The starting design was a nanobody set against a largely helical face of a STAS domain-containing protein from Cellulomonas.

Target sequence: MSAHDETLDDSPGGQLLVDDADPTTLVATGEIDVFVVEGLAEHVGAPRTDTGRRLAAEGVRTVDVSGAEYVDSGFIGLVASLAAAAAPDRVRVRGASGQVSDVLTLTGLDSLVELV

Starting nanobody: EVQLVESGGGLVQTGGSLRLSCTASGSTSNTLVMGWYRQVPGTQYELVAGILILDIIEYEDSVKGRFTISRDNAKNTLYLQMNSLKPEDTGMYYCAGLYRDDPPWSWGQGTQVTVSS

Computed backbone of the complex, before any changes:
């Protein structure tokens, strides 16, 4: 039986976009995996591996993860790349909790960025 | 605190090679990031090559395939091998690092690279 309950319970996955109201802030919601990061790369017009550097050049200095439920190494690599390119300015990560906070600590990203 | 000292810059002809070295001293046991930045006159600093957390290695697009970053942890030394040099590679090259227990960034004094036609 394939026709019953055609409603999807969750959104199409995570989202990662620069905030229209505050273009210095990258906003993460939901589950951030490699496909979500690749979608951001396509939006900014850069290869995935260059996206963090591109965002830093455009002035992004805050990553809001208050709506994020899960992040993987692709997201961590993006933020690390952003932070390295922003130097000597310091990137802020806002709203980390749960799995996201654990991954920031495990990878050392919590020392590279300012947690707010 | 960490001090960084660069060496290996100089004058070289187009197509030549240079190897930059950056030796770190002080509290270096918790290195998170090390990289080479350059300043082209009239512009901001740009990351040329870096070794980031999770051993992510990044290169600026114009140097890919020509430059190689490497690290010797026993000597606390970061290297940048620069091959096939072009006049547009001319600039002041800085070593920079971020250490878990000593934010903010540590920066060297820089080493000049000049590529002549």
């Amino acid at each position: 039986m394939s026709a019953h309950d055609e409603t999807l319970d969750d959104s199409p996955g995570g989202q990662l976009l620069v905030d229209d109201a505050d273009p210095t802030t990258l906003v993460a919601t939901g589950e951030i995996d490699v496909f979500v990061v690749e979608g951001l790369a396509e939006h900014v017009g850069a290869p995935r591996t260059d996206t963090g550097r591109r965002l830093a050049a455009e002035g992004v200095r805050t990553v809001d993860v208050s709506g994020a439920e899960y992040v993987d190494s692709g997201f961590i690599g993006l933020v690390a790349s952003l932070a390295a390119a922003a130097a000597p300015d310091r990137v802020r990560v806002r709203g980390a909790s749960g799995q996201v906070s654990d991954v920031l600590t495990l990878t050392g990203l919590d020392s590279l960025v300012e947690l707010v | 605190e960490v001090q960084l000292v660069e060496s290996g810059g100089g004058l070289v002809q187009t197509g030549g090679s240079l190897r930059l070295s950056c030796t770190a001293s002080g509290s270096t046991s918790n290195t998170l990031v090390m990289g080479w930045y350059r300043q082209v006159p009239g512009t901001q600093y740009e990351l040329v090559a870096g070794i980031l957390i999770l051993d992510i290695i990044e290169y600026e697009d114009s140097v890919k395939g020509r430059f190689t970053i490497s690290r010797d942890n026993a000597k606390n030394t970061l290297y940048l091998q620069m091959n096939s040099l072009k006049p547009e590679d001319t600039g002041m090259y800085y070593c920079a690092g971020l250490y878990r227990d000593d934010p903010p960034w540590s920066w060297g004094q820089g080493t000049q690279v000049t590529v002549s036609s």

All structures and binding effects described here came from a model, and none was measured in an experiment. Residues are numbered sequentially along each chain, not by an antibody scheme.

The binder's CDR2 laid L52, I53, L54 and I56 across target I76, G77, A80, A84, T107 and L109. Binder V33, L98 and W105 gathered around target L112, while framework W107 rested on target A87 and P88. Polar links joined binder Y37 to the backbone of target A84, E58 to target S81, D61 to target R53, and R100 to target D110.

## Round 1: R100E

R100E reversed the charge of the CDR3 arginine that paired with target D110. The variant was a poorer predicted binder than the start. It adopted a different pose, in which E100 formed a salt bridge with target R48 and a backbone hydrogen bond to S73. An acid facing D110 probably disfavored the original arrangement.

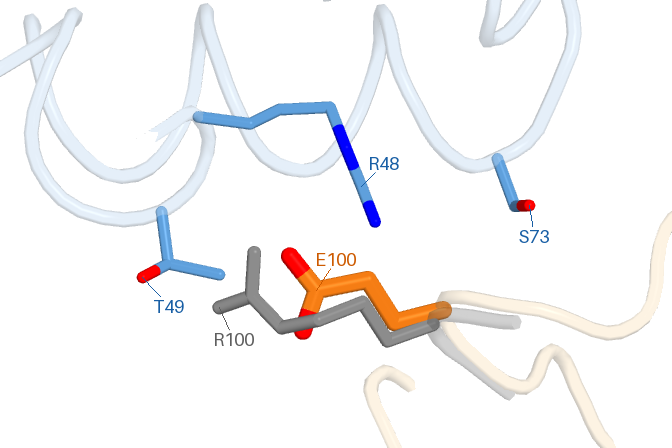
R100E with target R48, T49 and S73, the old binder laid onto the new pose (old side chain gray, new orange, target residues blue). In every panel, a dashed line is a polar contact in that particular model; some don't hold up in repeat predictions, and the text doesn't count them.

## Round 2: S29D

S29D placed an acid in CDR1, where the serine had no stable contact with the target. The predicted effect was strongly negative. The model could no longer place the binder reliably, a result the contacts did not explain.

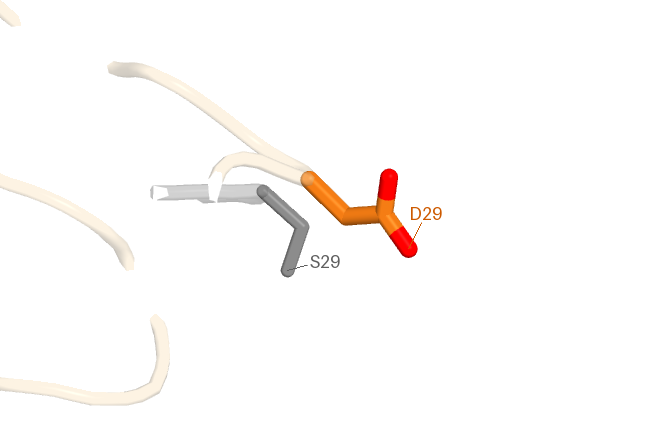
S29D, with no target residue near enough to draw.

## Round 3: R100Y

R100Y exchanged the partner of target D110 for a neutral aromatic residue. By the model, this variant was far less likely to bind, and the start remained the running best. No dependable pose emerged. Both replacements of R100 had removed its positive charge, suggesting that the salt bridge helped to orient the binder.

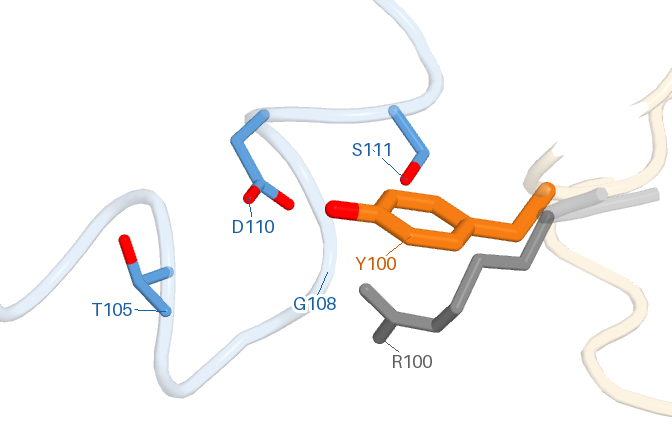
R100Y laid onto the earlier pose, with target T105, G108, D110 and S111.

## Round 4: N30G, E58D and P103S

N30G and P103S altered loop residues without lasting target contacts, while E58D shortened a CDR2 acid that lay against target S81 and hydrogen-bonded to it. The modelled interface improved, and all three mutations entered the running best.

D58 kept the hydrogen bond and formed a salt bridge with target R53, which lost its pairing with binder D61. Binder L47 gained packing and a backbone hydrogen bond with R53, and binder I53 reached target I76. G30 and S103 made no steady contacts. The shorter acid may have suited R53 better, although its contribution was not isolated.

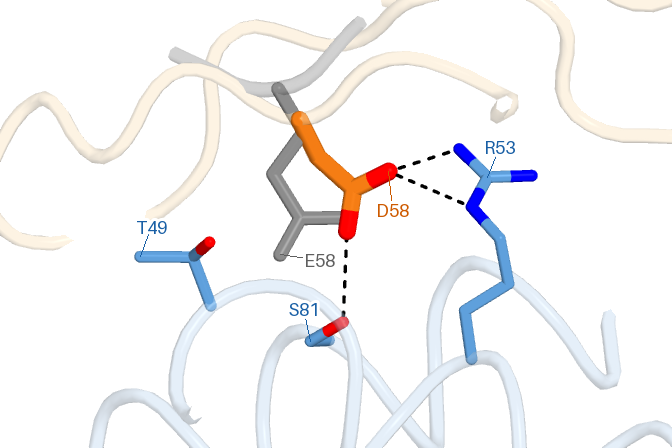
E58D with target T49, R53 and S81.

## Round 5: P104E

P104E replaced a CDR3 proline that had no persistent target partner. The result was a much better predicted binder and became the running best.

E104 itself only grazed target R90. Elsewhere, binder L32 settled against target S111 and L112, and binder L98 against R90, while binder Y45 left target P88 and both I53 and L54 left target I76. Removing the rigid proline may have let the loop reseat, perhaps aided by attraction between the new acid and R90.

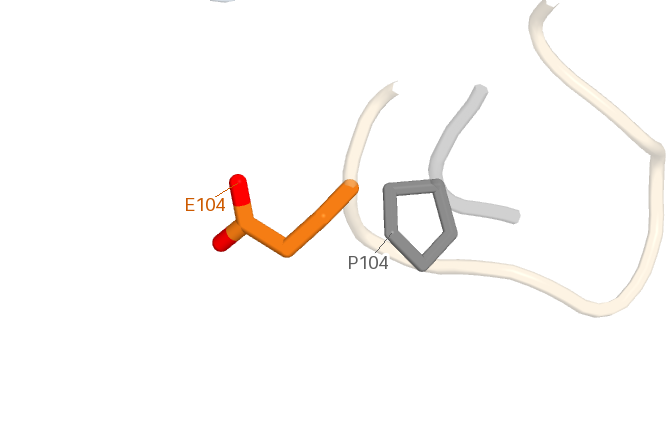
P104E, with no target residue within drawing range.

## Round 6: D58L, S103G and E104G

D58L removed the acid linked to target R53 and S81. Alongside it, S103G changed a residue that now had a backbone hydrogen bond to target R90, and E104G removed a glancing contact with that arginine. Together they were expected to hurt, and were dropped.

L58 merely leaned on S81, and neither glycine held the target. Binder L47 also lost its hydrogen bond to R53. Lost polar links and a floppier CDR3 could each have contributed.

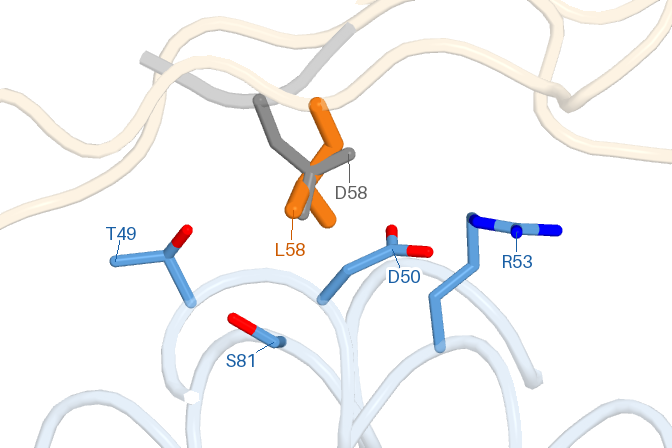
D58L with target T49, D50, R53 and S81.

## Round 7: L98D

L98D put a charge in place of the CDR3 leucine nestled against target R90 and L112. The modelled interface deteriorated sharply. D98 formed a salt bridge with R90 and still touched L112, but binder R100 lost a hydrogen bond to target S111. The new ion pair probably could not repay the cost of stripping water from a carboxylate beside a hydrophobic residue.

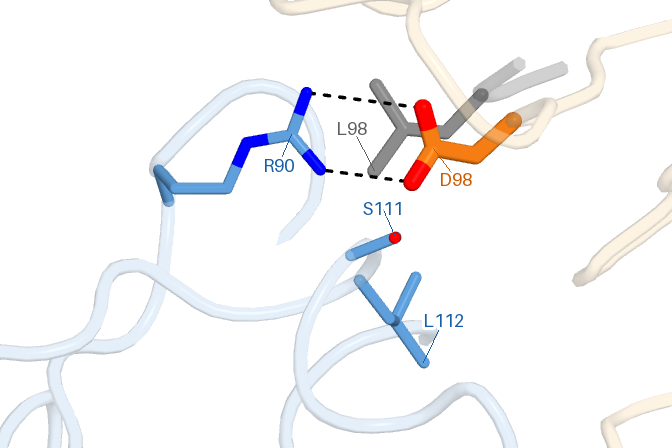
L98D with target R90, S111 and L112.

## Round 8: V33Y

V33Y enlarged the CDR1 valine that sat against target L112. This gave a far poorer predicted binder, with no trustworthy placement on the target. The space beside L112 may have been too tight for a tyrosine ring.

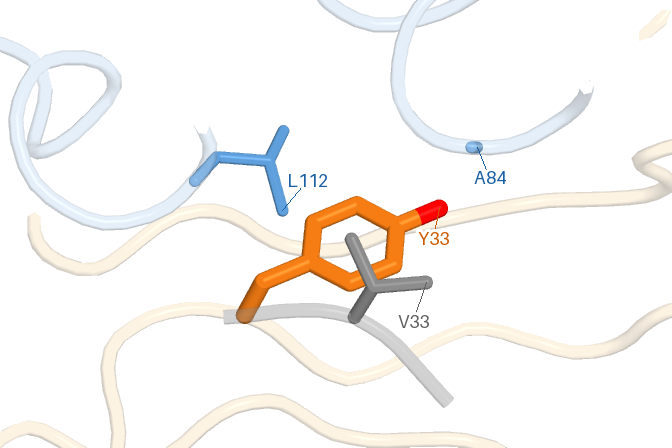
V33Y with target A84 and L112.

## Round 9: D58Y

D58Y substituted tyrosine for the aspartate joining target R53 and S81. The predicted effect was negative, so D58 stayed. Y58 hydrogen-bonded to target D50 and R53 and lay along the arginine, but the salt bridge, the S81 bond and binder L47's hold on R53 were gone. A compact acid apparently served this site better than a bulky, neutral hydrogen-bond partner.

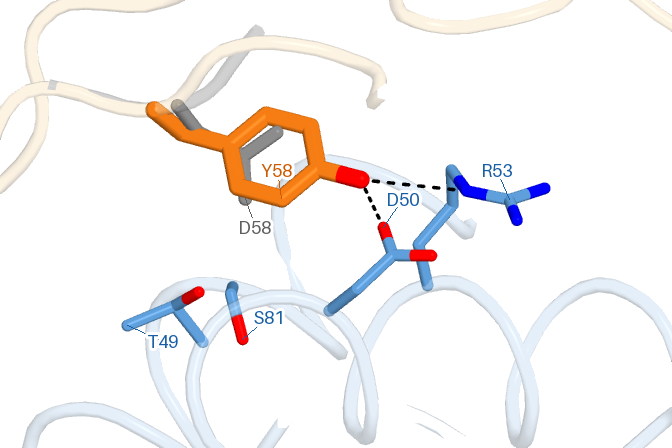
D58Y with target T49, D50, R53 and S81.

## Round 10: W105N

W105N swapped the CDR3 tryptophan covering target A84, A87 and P88 for a small amide. The model judged binding much less likely and found no convincing pose. Alanine and proline offer a nonpolar surface, which asparagine was probably too small and polar to cover.

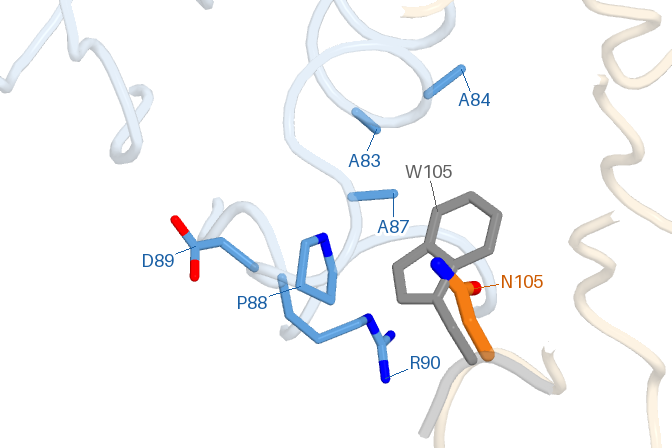
W105N laid onto the earlier pose, with target A83, A84, A87, P88, D89 and R90.

## Round 11: I53L, D58N and W105F

I53L moved the branch of a side chain touching target A80 and L109. D58N neutralized the partner of target R53 and S81, and W105F shrank the ring over target A84, A87 and P88. The combination was expected to hurt badly, and left the binder's position uncertain. Each mutation was conservative, but together they may have weakened several anchors at once. No single one could be blamed.

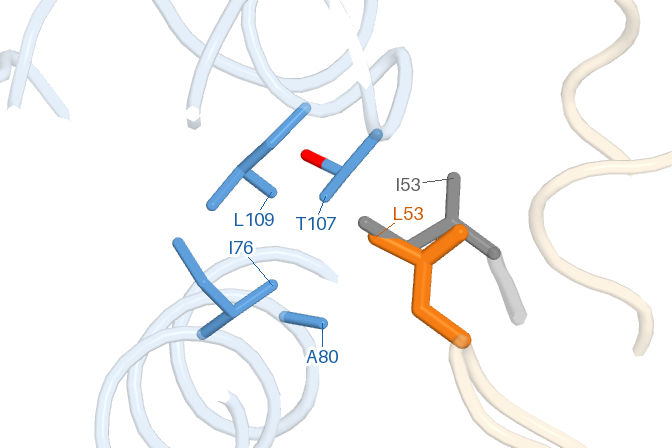
I53L with target I76, A80, T107 and L109.

## Round 12: S103D

S103D added an acid at the position with a backbone hydrogen bond to target R90. The predicted effect was neutral, and the running best kept its serine. D103 made the same bond, as might be expected of an interaction that relied on the backbone.

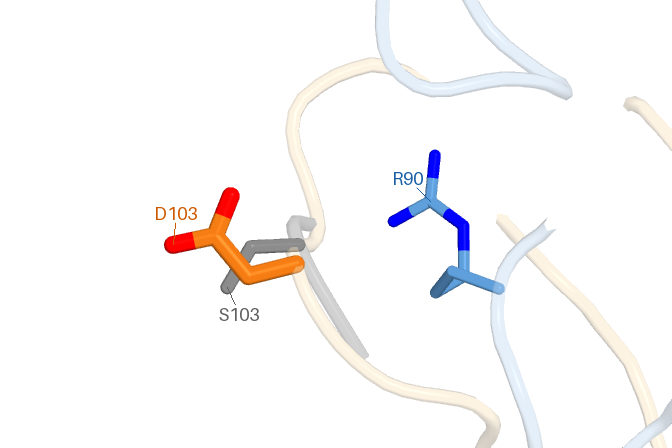
S103D with target R90.

## Round 13: W105V

W105V offered target A84, A87 and P88 a small hydrophobic side chain in place of the tryptophan they had touched. The variant was a much poorer predicted binder and could not be docked with confidence. Taken with W105N, this suggested that the site needed the breadth of the ring as well as its nonpolar character.

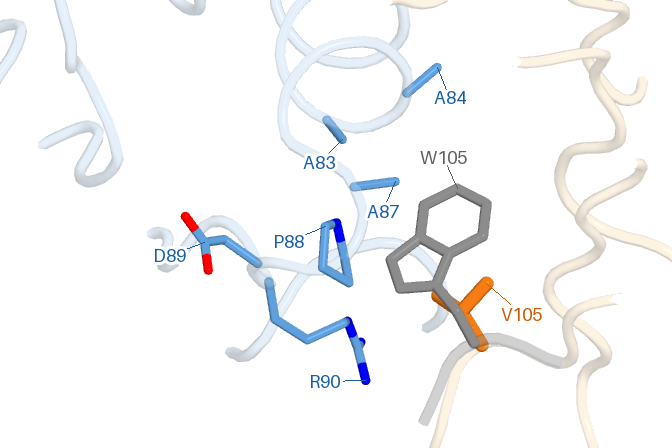
W105V laid onto the earlier pose, with target A83, A84, A87, P88, D89 and R90.

## Round 14: L32F, I53L and S103D

L32F enlarged the CDR1 residue against target S111 and L112. It came with I53L, at the contact with target A80 and L109, and S103D, at the backbone link to target R90. The modelled interface deteriorated greatly.

F32 lost steady contact with the target, whereas L53 and D103 kept their partners. Binder L54 also left target T107. Since S103D alone had been neutral, suspicion fell on L32F or I53L, though neither was tested separately.

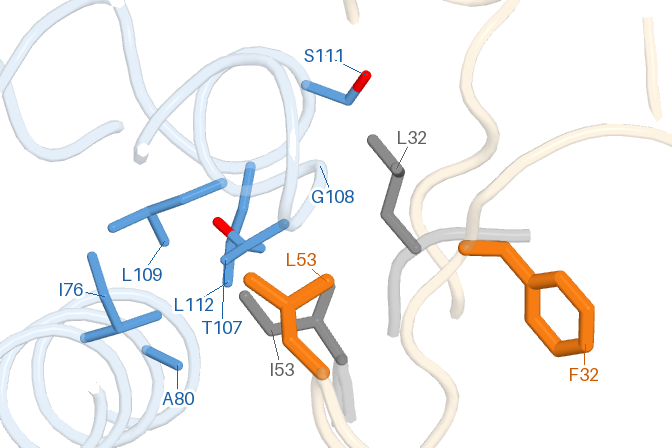
I53L and L32F with target I76, A80, T107, G108, L109, S111 and L112.

## Round 15: L98F

L98F introduced an aromatic ring where leucine met target R90 and L112. The mutation was expected to help, and joined the running best.

F98 retained both partners. Binder L32 gained target G108, L54 regained target I76, and W105 reached target L112, although R100 lost its hydrogen bond to target S111. The larger nonpolar side chain probably filled the space more fully, consistent with the poor showing of aspartate there.

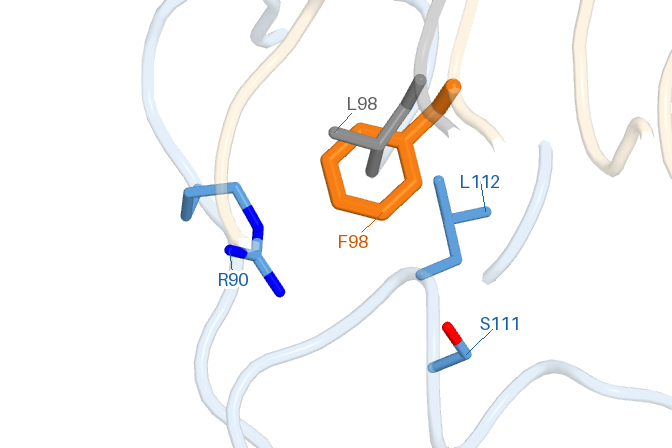
L98F with target R90, S111 and L112.

## Round 16: I56Y, F98L and Y99H

I56Y enlarged the residue over target G77, F98L restored leucine beside target R90 and L112, and Y99H changed a residue that just brushed target S111. By the model, the variant was far less likely to bind, and it was set aside.

Y56 stayed on G77 and added a hydrogen bond to the backbone of target S73. However, L98 lost R90, H99 had no regular partner, and binder L32 and L47 released target L112 and R53, respectively. Undoing L98F likely explained part of the decline, with the share of the other mutations unresolved.

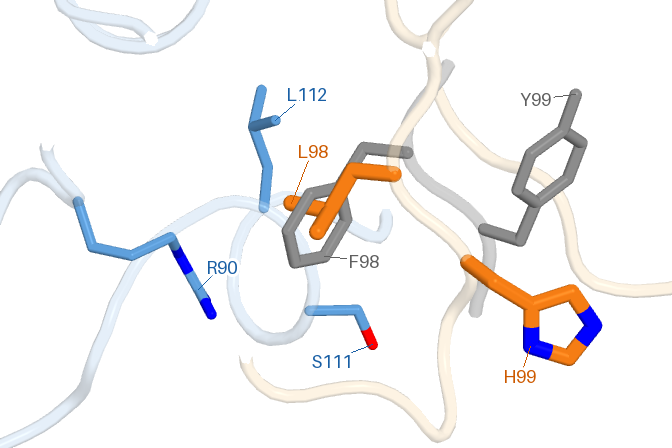
F98L and Y99H with target R90, S111 and L112.

## The resulting design

The best design overall came from round 15 and carried N30G, E58D, L98F, P103S and P104E. It was a far better predicted binder than the start, with a confidently modelled interface.

Final nanobody: EVQLVESGGGLVQTGGSLRLSCTASGSTSGTLVMGWYRQVPGTQYELVAGILILDIIDYEDSVKGRFTISRDNAKNTLYLQMNSLKPEDTGMYYCAGFYRDDSEWSWGQGTQVTVSS

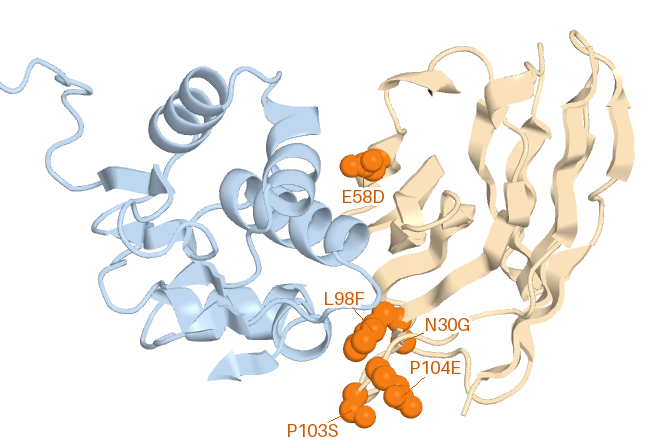
The whole final complex, with the target pale blue, the binder pale orange and the side chains changed from the start as orange spheres.

## What this target wanted

The predictions favored a closely fitted nonpolar cluster around target L112, made of binder L32, a small V33, an aromatic F98 and a broad W105 that also covered target A84, A87 and P88. Aliphatic CDR2 residues covered target I76, G77, A80 and L109. Among polar positions, the model preferred a short acid at binder 58 for target R53 and S81 and, at least in the starting design, arginine at 100. Glutamate did much better than proline at binder 104, while 103 accepted serine or aspartate.

On the binder, the predictions argued against an acid at 29 or 98, tyrosine at 33, a small residue at 105, and loss of the charge at 58 or 100. They also warned against trading established contacts for a new salt bridge or hydrogen bond, since several variants gained one and still fared worse.